# Fitting a minibinder around a phenylalanine of phosphoglycerate mutase

A phenylalanine projects from a helix of the target, 2,3-bisphosphoglycerate-dependent phosphoglycerate mutase from Chloroflexota, with lysines and arginines on either side. The starting design, a minibinder of 64 residues, met this site with three helices. Every structure and binding effect described here was predicted by computation, and none was measured.

Target sequence: MGKLILVRHGKSLWNKENRFTGWIDIDLDIEGEKEAEDAGKQIKEKNILIDLAYSSIFKRAYKTGKIILDVLDKENIEIKKDWRLNERHYGKLQGLNKSEIEKEYGTKQIFLWRRDYLTKPPQISRNDIETLVKKSIFKNIPKDKFPSGESLKDTLERVNEFHKENILKKIEENKNILITAHGNSLRALVKIIEKITDEDISKLEIPTGKPIFYDYVEGDFIKV

Starting binder: SQEEELKATAEQLFNAIKAGDDGAFDYYYDKAFEVGEGYGPKTTMKMIMNYLDYHEAKWKAENQ

A model of the two together, with the target as the first chain:
Amino acid sequence: MGKLILVRHGKSLWNKENRFTGWIDIDLDIEGEKEAEDAGKQIKEKNILIDLAYSSIFKRAYKTGKIILDVLDKENIEIKKDWRLNERHYGKLQGLNKSEIEKEYGTKQIFLWRRDYLTKPPQISRNDIETLVKKSIFKNIPKDKFPSGESLKDTLERVNEFHKENILKKIEENKNILITAHGNSLRALVKIIEKITDEDISKLEIPTGKPIFYDYVEGDFIKV
Amino acid sequence: SQEEELKATAEQLFNAIKAGDDGAFDYYYDKAFEVGEGYGPKTTMKMIMNYLDYHEAKWKAENQ
Repeated sequence: MGKLILVRHGKSLWNKENRFTGWIDIDLDIEGEKEAEDAGKQIKEKNILIDLAYSSIFKRAYKTGKIILDVLDKENIEIKKDWRLNERHYGKLQGLNKSEIEKEYGTKQIFLWRRDYLTKPPQISRNDIETLVKKSIFKNIPKDKFPSGESLKDTLERVNEFHKENILKKIEENKNILITAHGNSLRALVKIIEKITDEDISKLEIPTGKPIFYDYVEGDFIKV
Repeated sequence: SQEEELKATAEQLFNAIKAGDDGAFDYYYDKAFEVGEGYGPKTTMKMIMNYLDYHEAKWKAENQ
């Protein structure tokens, strides 16, 4: 029976500063590192032997996974980075202070960008994308798939591709899988796994540093 | 009433958005759907957006 463990990365430097992070590679802060250690201890208490580990390409998610594996005495497991697990891309909002953006666009618009399933943020330009795709961290992302700003639905679509290609394939082989990722990308994955409707995705809570456990039983993910 | 409680919760959500307070945002967002359970999630979302428009207009009038 394969097991799936999901962990949202611990607090980052920009979570404390109330900034949209998205696809900017901001590291964990010291509190976030402690949250990752506590997550590792919670997983250790379940006596689950991790076979495979995945993260997004960003340091905060990768480092959370590494800390967890160190706690589990599984340092030898390579964490496989996949851009399809990246946080929701917030387009032009990335790096901006949330209260300052509210002053420009108003409260309803902020609410729509943060919680509406279909609303896309302001899109970055083609020139910005051409610059970004040259960065080494993004080298394995096809240029034609690099987002200019994602709705929650857009994020879900790439997460679903990852799920089909990696999670389903390996969980059906009875592998125990650790995934460390982000609030919106894990919300998307939970929606897929628990078969939650588009209308109900907005109610999902993914707390930092608290592992979510699933057993894969006869084609279904059962939350433990 | 349920509508009055949702309106009050939406005001707190409005304040959280203006302050950039993620913790308060998450708390009052969840509370709004708890209070709005009888309406269902689609109607609750629409009511929240309408109340946010209302509080924005009120705030602008008071701060002109």

Each variant carried mutations in the binder and was compared with the reference, the best design up to that point, from which it was made.

## Helices 1 and 3 along the target helix

The first variant changed isoleucine 17 to tyrosine, lysine 18 to arginine and aspartate 53 to tyrosine. Ile17 had rested against the target's Glu102, Thr107 and Ile110, while Lys18 and Asp53 had formed salt bridges with target Glu102 and Lys108, respectively. This binder underperformed the starting design in predicted binding. It had no reliable pose, so crowding at position 17 and a lost charge pair at 53 were only possible explanations.

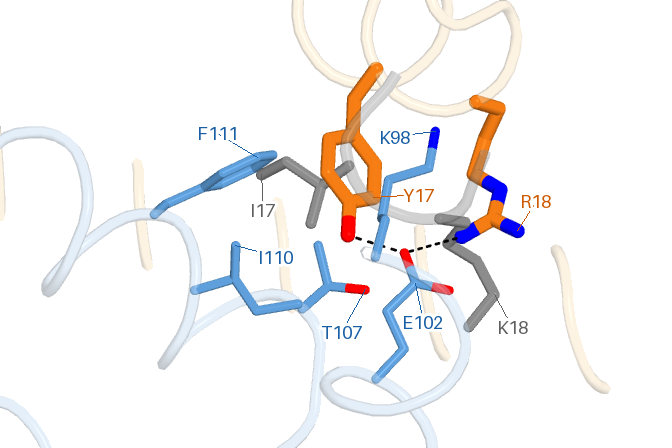
Isoleucine 17 to tyrosine and lysine 18 to arginine, with old side chains gray, new ones orange, and target residues, including Glu102, Thr107 and Ile110, blue. In every panel, a dashed line is a polar contact in that particular model; the discussion ignores those that don't recur across predictions.

Methionine 49 to threonine altered a residue that touched the target's Lys108, Phe111 and Leu112. The computed effect was a probable improvement, and the variant became the reference. Thr49 kept all three partners, suggesting that a short, branched side chain could serve here without the cost of immobilizing a flexible methionine.

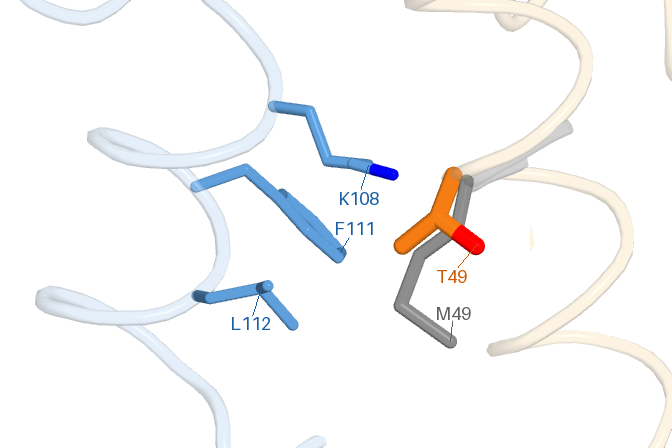
Methionine 49 to threonine, beside target Lys108, Phe111 and Leu112.

One helical turn along, leucine 52 to asparagine replaced a side chain lying against target Lys108 and Phe111. Modelling suggested far poorer binding. No dependable complex emerged, but a polar amide was probably ill suited to covering an aromatic ring, where it would shed water without finding good hydrogen-bond partners.

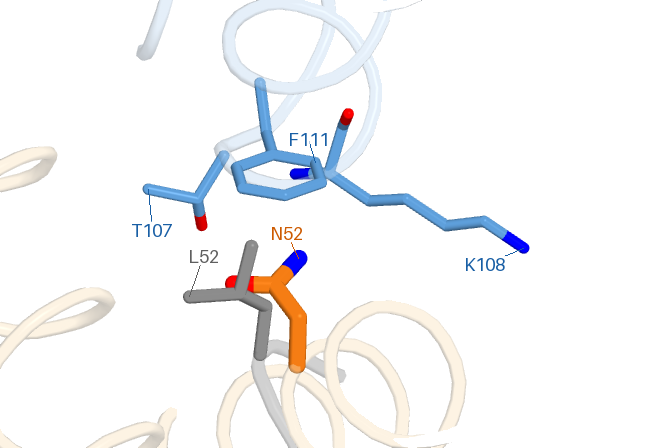
Leucine 52 to asparagine, near target Thr107, Lys108 and Phe111.

## The charged rim and the aromatic centre

Alanine 19 to glutamine, aspartate 22 to valine and phenylalanine 33 to tyrosine came together. Ala19 had grazed target Ser99, Asp22 had paired with target Lys98 and Arg114, and Phe33 had leaned on target Lys203. The variant fell far short of the reference in predicted binding and could not be placed with confidence. Valine cannot form salt bridges, which made it a plausible but unproven cause.

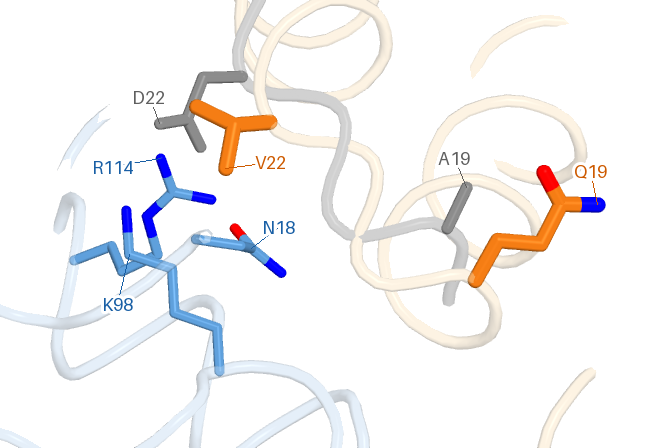
Aspartate 22 to valine and alanine 19 to glutamine, with target Asn18, Lys98 and Arg114.

Another variant combined lysine 18 to alanine, isoleucine 48 to arginine and leucine 52 to lysine. Lys18 had bridged to target Glu102 and touched Thr107 nearby; Ile48 and Leu52 had covered target Phe111, with Leu52 also reaching target Lys108. The prediction was a large impairment. The pose was uncertain, though two positive charges would be expected to suit neither the ring's nonpolar surroundings nor its basic neighbours.

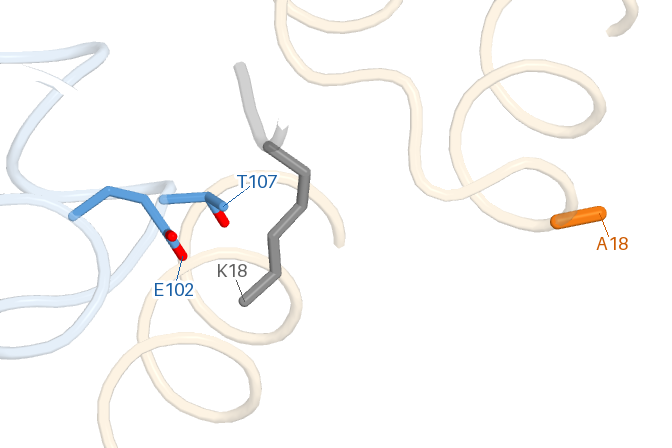
Lysine 18 to alanine near target Glu102 and Thr107, with the variant laid onto the earlier design's pose.

Next came isoleucine 17 to leucine, tyrosine 29 to methionine and aspartate 30 to lysine. Ile17 had contacted target Glu102, Thr107 and Ile110. Tyr29 had met target Phe111, Arg115 and Ser202, hydrogen bonding to that serine's backbone, and Asp30 had sat near the like charge of target Glu205. The calculation suggested better binding, and all three mutations were carried forward.

Leu17 now touched target Thr107 and Phe111, Met29 kept target Phe111 and Arg115, and Lys30 had no lasting partner. The binder's Lys42 reached target Glu199, while several contacts lapsed, including the bridge from binder Asp26 to target Arg115. Less repulsion at 30 or less bulk at 29 may have outweighed those losses.

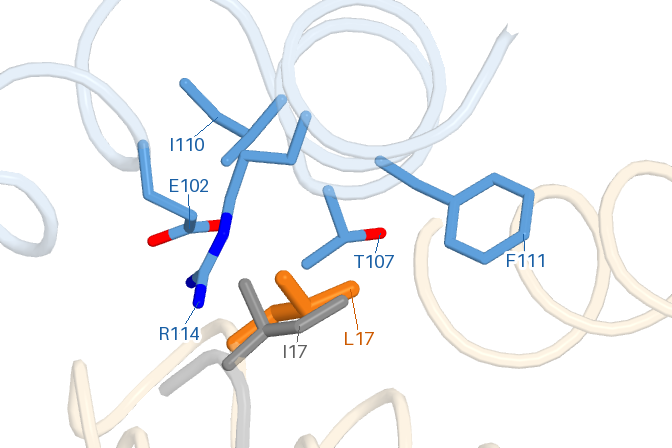
Isoleucine 17 to leucine, among target Glu102, Thr107, Ile110 and Phe111.

## The first loop and helix 2

Alanine 19 to asparagine was joined by glycine 20 to threonine and glutamate 56 to threonine. Ala19 had brushed target Asn18 and Ser99, Gly20's backbone had hydrogen bonded to that asparagine, and Glu56 had bonded to both backbone and side chain of target Thr107. This binder greatly underperformed the reference in computed binding. Thr20 made hydrogen bonds to target Asn18 and Ser99, but Asn19 held no steady contact and Thr56 lost the backbone bond. That loss, or strain in a loop deprived of glycine's flexibility, could have been responsible.

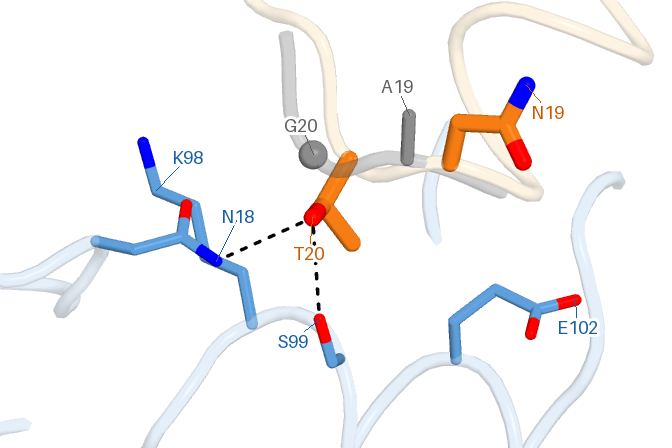
Glycine 20 to threonine and alanine 19 to asparagine, by target Asn18, Lys98 and Ser99.

Phenylalanine 33 to methionine removed a ring that lay against the target's Ser202 and Lys203. The modelled result was a probable impairment. Met33 retained only the lysine, and binder Pro41 and Lys42 lost their contacts with target Asp200 and Glu199. A broad, rigid ring may have supported this edge better than a flexible chain.

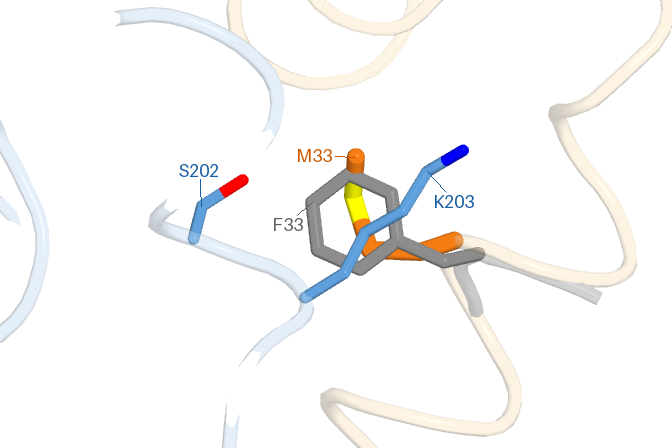
Phenylalanine 33 to methionine, beside target Ser202 and Lys203.

Methionine 29 to threonine shortened a side chain touching target Phe111 and Arg115. Modelling pointed to better binding, making this the new reference. Thr29 kept both partners, binder Asp26 regained its bridge to target Arg115, and binder Leu13 returned to target Phe111, although some contacts around target Glu199 to Ser202 disappeared. The smaller residue perhaps let the binder settle more closely on the central helix.

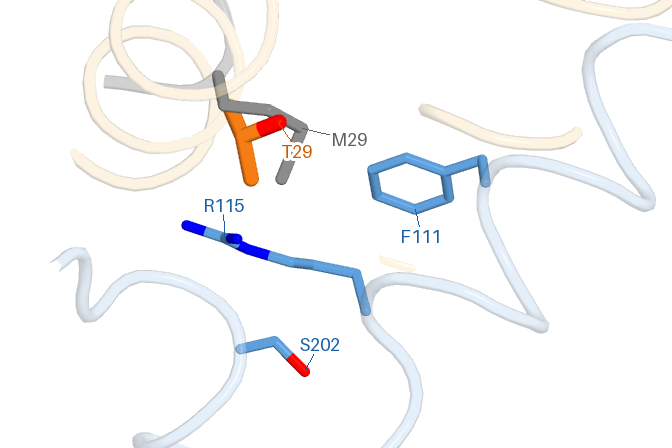
Methionine 29 to threonine, with target Phe111, Arg115 and Ser202.

Leucine 17 to isoleucine arrived with glycine 23 to aspartate and glutamate 34 to aspartate. Leu17 had touched target Thr107 and Ile110, and the other two had no consistent partners. The variant outperformed the reference in predicted binding and replaced it. Ile17 added target Glu102, Asp23 just reached target Lys11, and Asp34 stayed out of contact. Fuller packing or an extra acid near a basic surface might have helped, but their contributions were not separated.

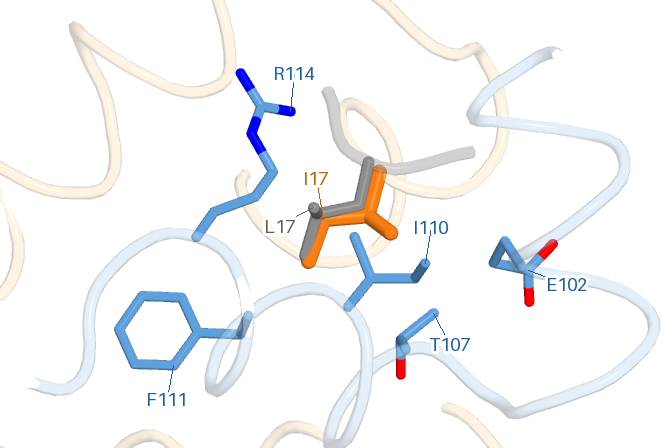
Leucine 17 to isoleucine, facing target Glu102, Thr107 and Ile110.

## Around target Thr107 and Phe111

Phenylalanine 14 to arginine was combined with threonine 29 to tyrosine and threonine 49 to methionine. Phe14 had rested on target Thr107, and both threonines had bordered target Phe111. The computed outcome was a severe impairment. Arg14 and Met49 kept their predecessors' partners and Tyr29 added target Ser202 and Glu205, but binder Glu56 lost its hydrogen bonds to target Thr107. Restoring bulk at two positions where threonine had been favored probably contributed.

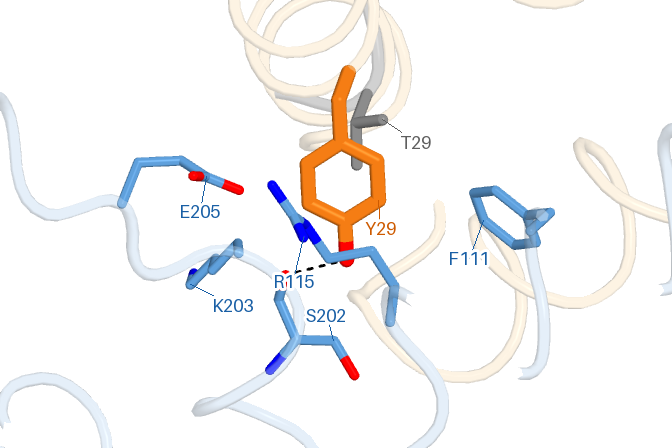
Threonine 29 to tyrosine, among target Phe111, Arg115, Ser202 and Glu205.

Leucine 13 to tyrosine, phenylalanine 25 to glutamate and glutamate 56 to asparagine spanned all three helices. Leu13 had touched target Phe111, Phe25 had covered target Phe111, Arg114 and Arg115, and Glu56 had bonded to target Thr107. The calculation suggested much weaker binding. Tyr13 met target Thr107 and Phe111, Glu25 paired with target Arg114 but left the ring, and Asn56 lost the hydrogen bonds. The new salt bridge apparently could not make up for the combined losses.

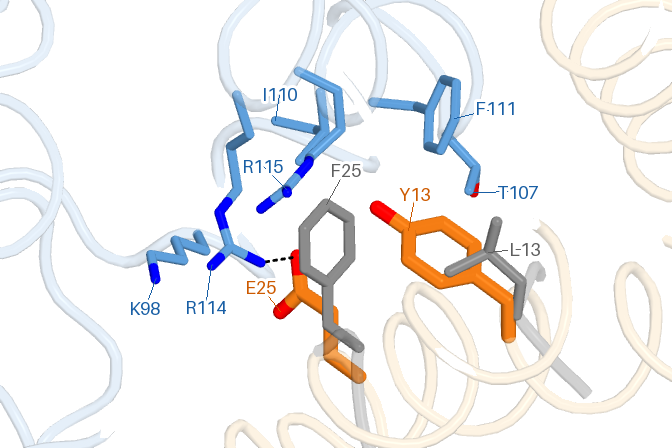
Phenylalanine 25 to glutamate and leucine 13 to tyrosine, around target Thr107, Phe111, Arg114 and Arg115.

## The salt bridges

Isoleucine 17 to lysine came with aspartate 22 to threonine and lysine 30 to arginine. Ile17 had fitted against target Glu102, Thr107 and Ile110, Asp22 had bridged target Lys98 and Arg114, and Lys30 had no regular partner. This binder trailed far behind the reference in predicted binding. Its placement was unresolved, but removing an acid and adding a base plausibly worked against such a positive site.

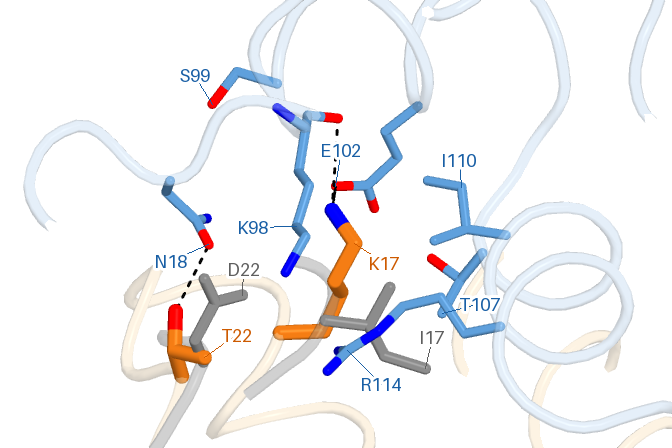
Isoleucine 17 to lysine and aspartate 22 to threonine, near target Lys98, Glu102, Ile110 and Arg114.

Lysine 18 to leucine, aspartate 22 to isoleucine and aspartate 53 to asparagine replaced the charged partners of target Glu102, Lys98, Arg114 and Lys108. A large impairment was predicted. There was no trustworthy pose to inspect, though none of the neutral replacements could have preserved the salt bridges.

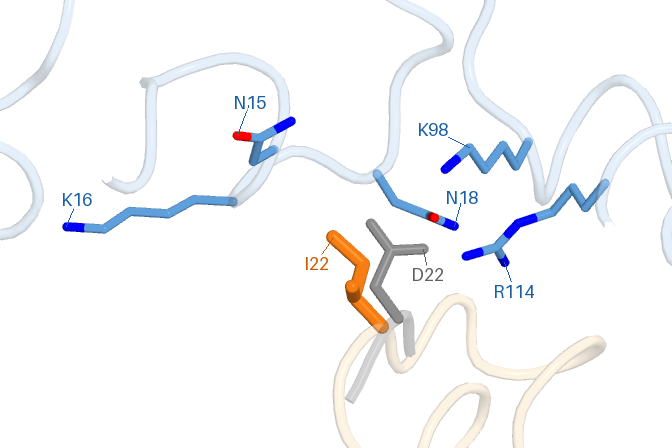
Aspartate 22 to isoleucine, with target Asn18, Lys98 and Arg114.

Lysine 18 to arginine, aspartate 26 to proline and aspartate 53 to arginine altered residues paired with target Glu102, Arg115 and Lys108, respectively. Modelling indicated far poorer binding. All three bridges vanished, and Arg53 put a positive charge beside target Lys108. Proline, which lacks a backbone amide hydrogen, may also have disturbed helix 2.

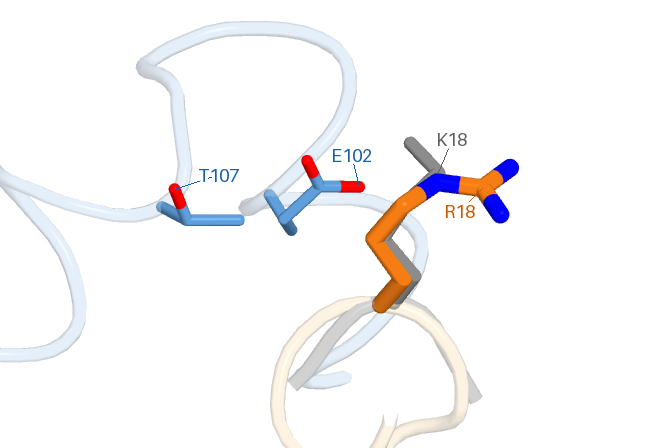
Lysine 18 to arginine, beside target Glu102 and Thr107.

## From the loop across helix 2

Glycine 20 to tyrosine changed a loop residue that only skimmed target Asn18 and Ser99. The variant underperformed the reference in computed binding. Tyr20 lay against target Asn18, Lys98, Ser99 and Glu102, so lost contacts did not explain the result. The loop may have needed a backbone shape that glycine adopts most easily.

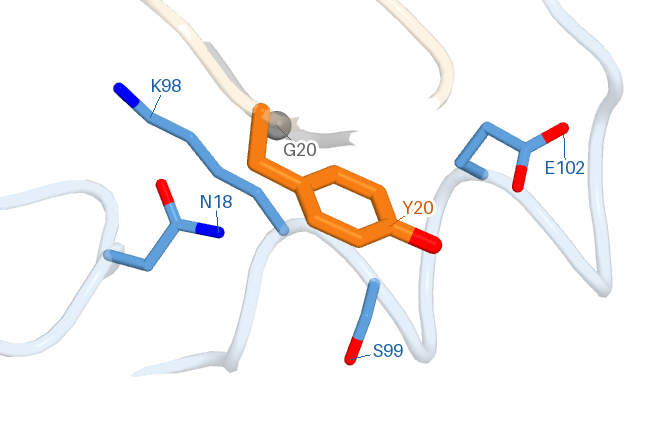
Glycine 20 to tyrosine, among target Asn18, Lys98, Ser99 and Glu102.

Alanine 19 to histidine accompanied tyrosine 27 to histidine and threonine 29 to tyrosine. Ala19 had grazed target Asn18 and Ser99, Tyr27 had no stable contact, and Thr29 had touched target Phe111 and Arg115. The prediction was a large impairment. The histidines made little or no contact, while Tyr29 again bonded to the backbone of target Ser202 and binder Thr49 lost target Leu112. Bulk at 29 was again a suspect, although tyrosine was never tested there alone.

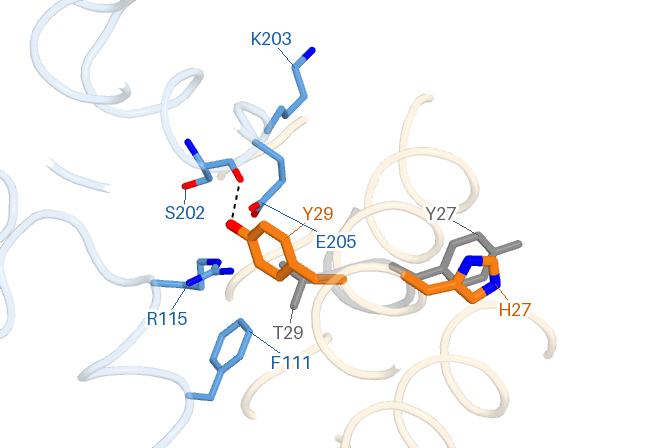
Threonine 29 to tyrosine and tyrosine 27 to histidine, with target Phe111, Arg115, Ser202 and Glu205.

## The whole interface

The best design was the reference established by leucine 17 to isoleucine, glycine 23 to aspartate and glutamate 34 to aspartate. It differed from the start in carrying Asp23, Thr29, Lys30, Asp34 and Thr49. Its predicted binding was far better than the start's, and its interface was modelled with confidence.

Final binder: SQEEELKATAEQLFNAIKAGDDDAFDYYTKKAFDVGEGYGPKTTMKMITNYLDYHEAKWKAENQ

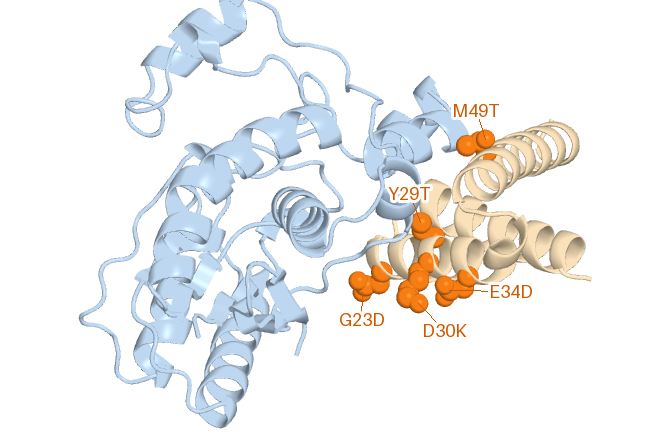
The final complex, with the target pale blue, the binder pale orange, and side chains that differ from the start as orange spheres.

The predictions favored a largely nonpolar collar around target Phe111, formed by binder Leu13, Phe25, Met45, Ile48 and Leu52, with compact threonines at 29 and 49. Binder Phe14 and Ile17 extended it toward target Thr107, and Phe33 covered target Ser202 and Lys203. Single mutations gave the clearest support for the binder's Gly20, Thr29, Phe33, Thr49 and Leu52.

At the rim, the predictions favored binder aspartates at 22, 26 and 53 facing the target's lysines and arginines, Lys18 opposite target Glu102, and Glu56 hydrogen bonded to target Thr107, though this evidence came from combined mutations. They argued against removing those acids, putting charges or an amide into the collar, enlarging positions 29 and 49, or replacing the loop glycine, even when the replacement touched more of the target.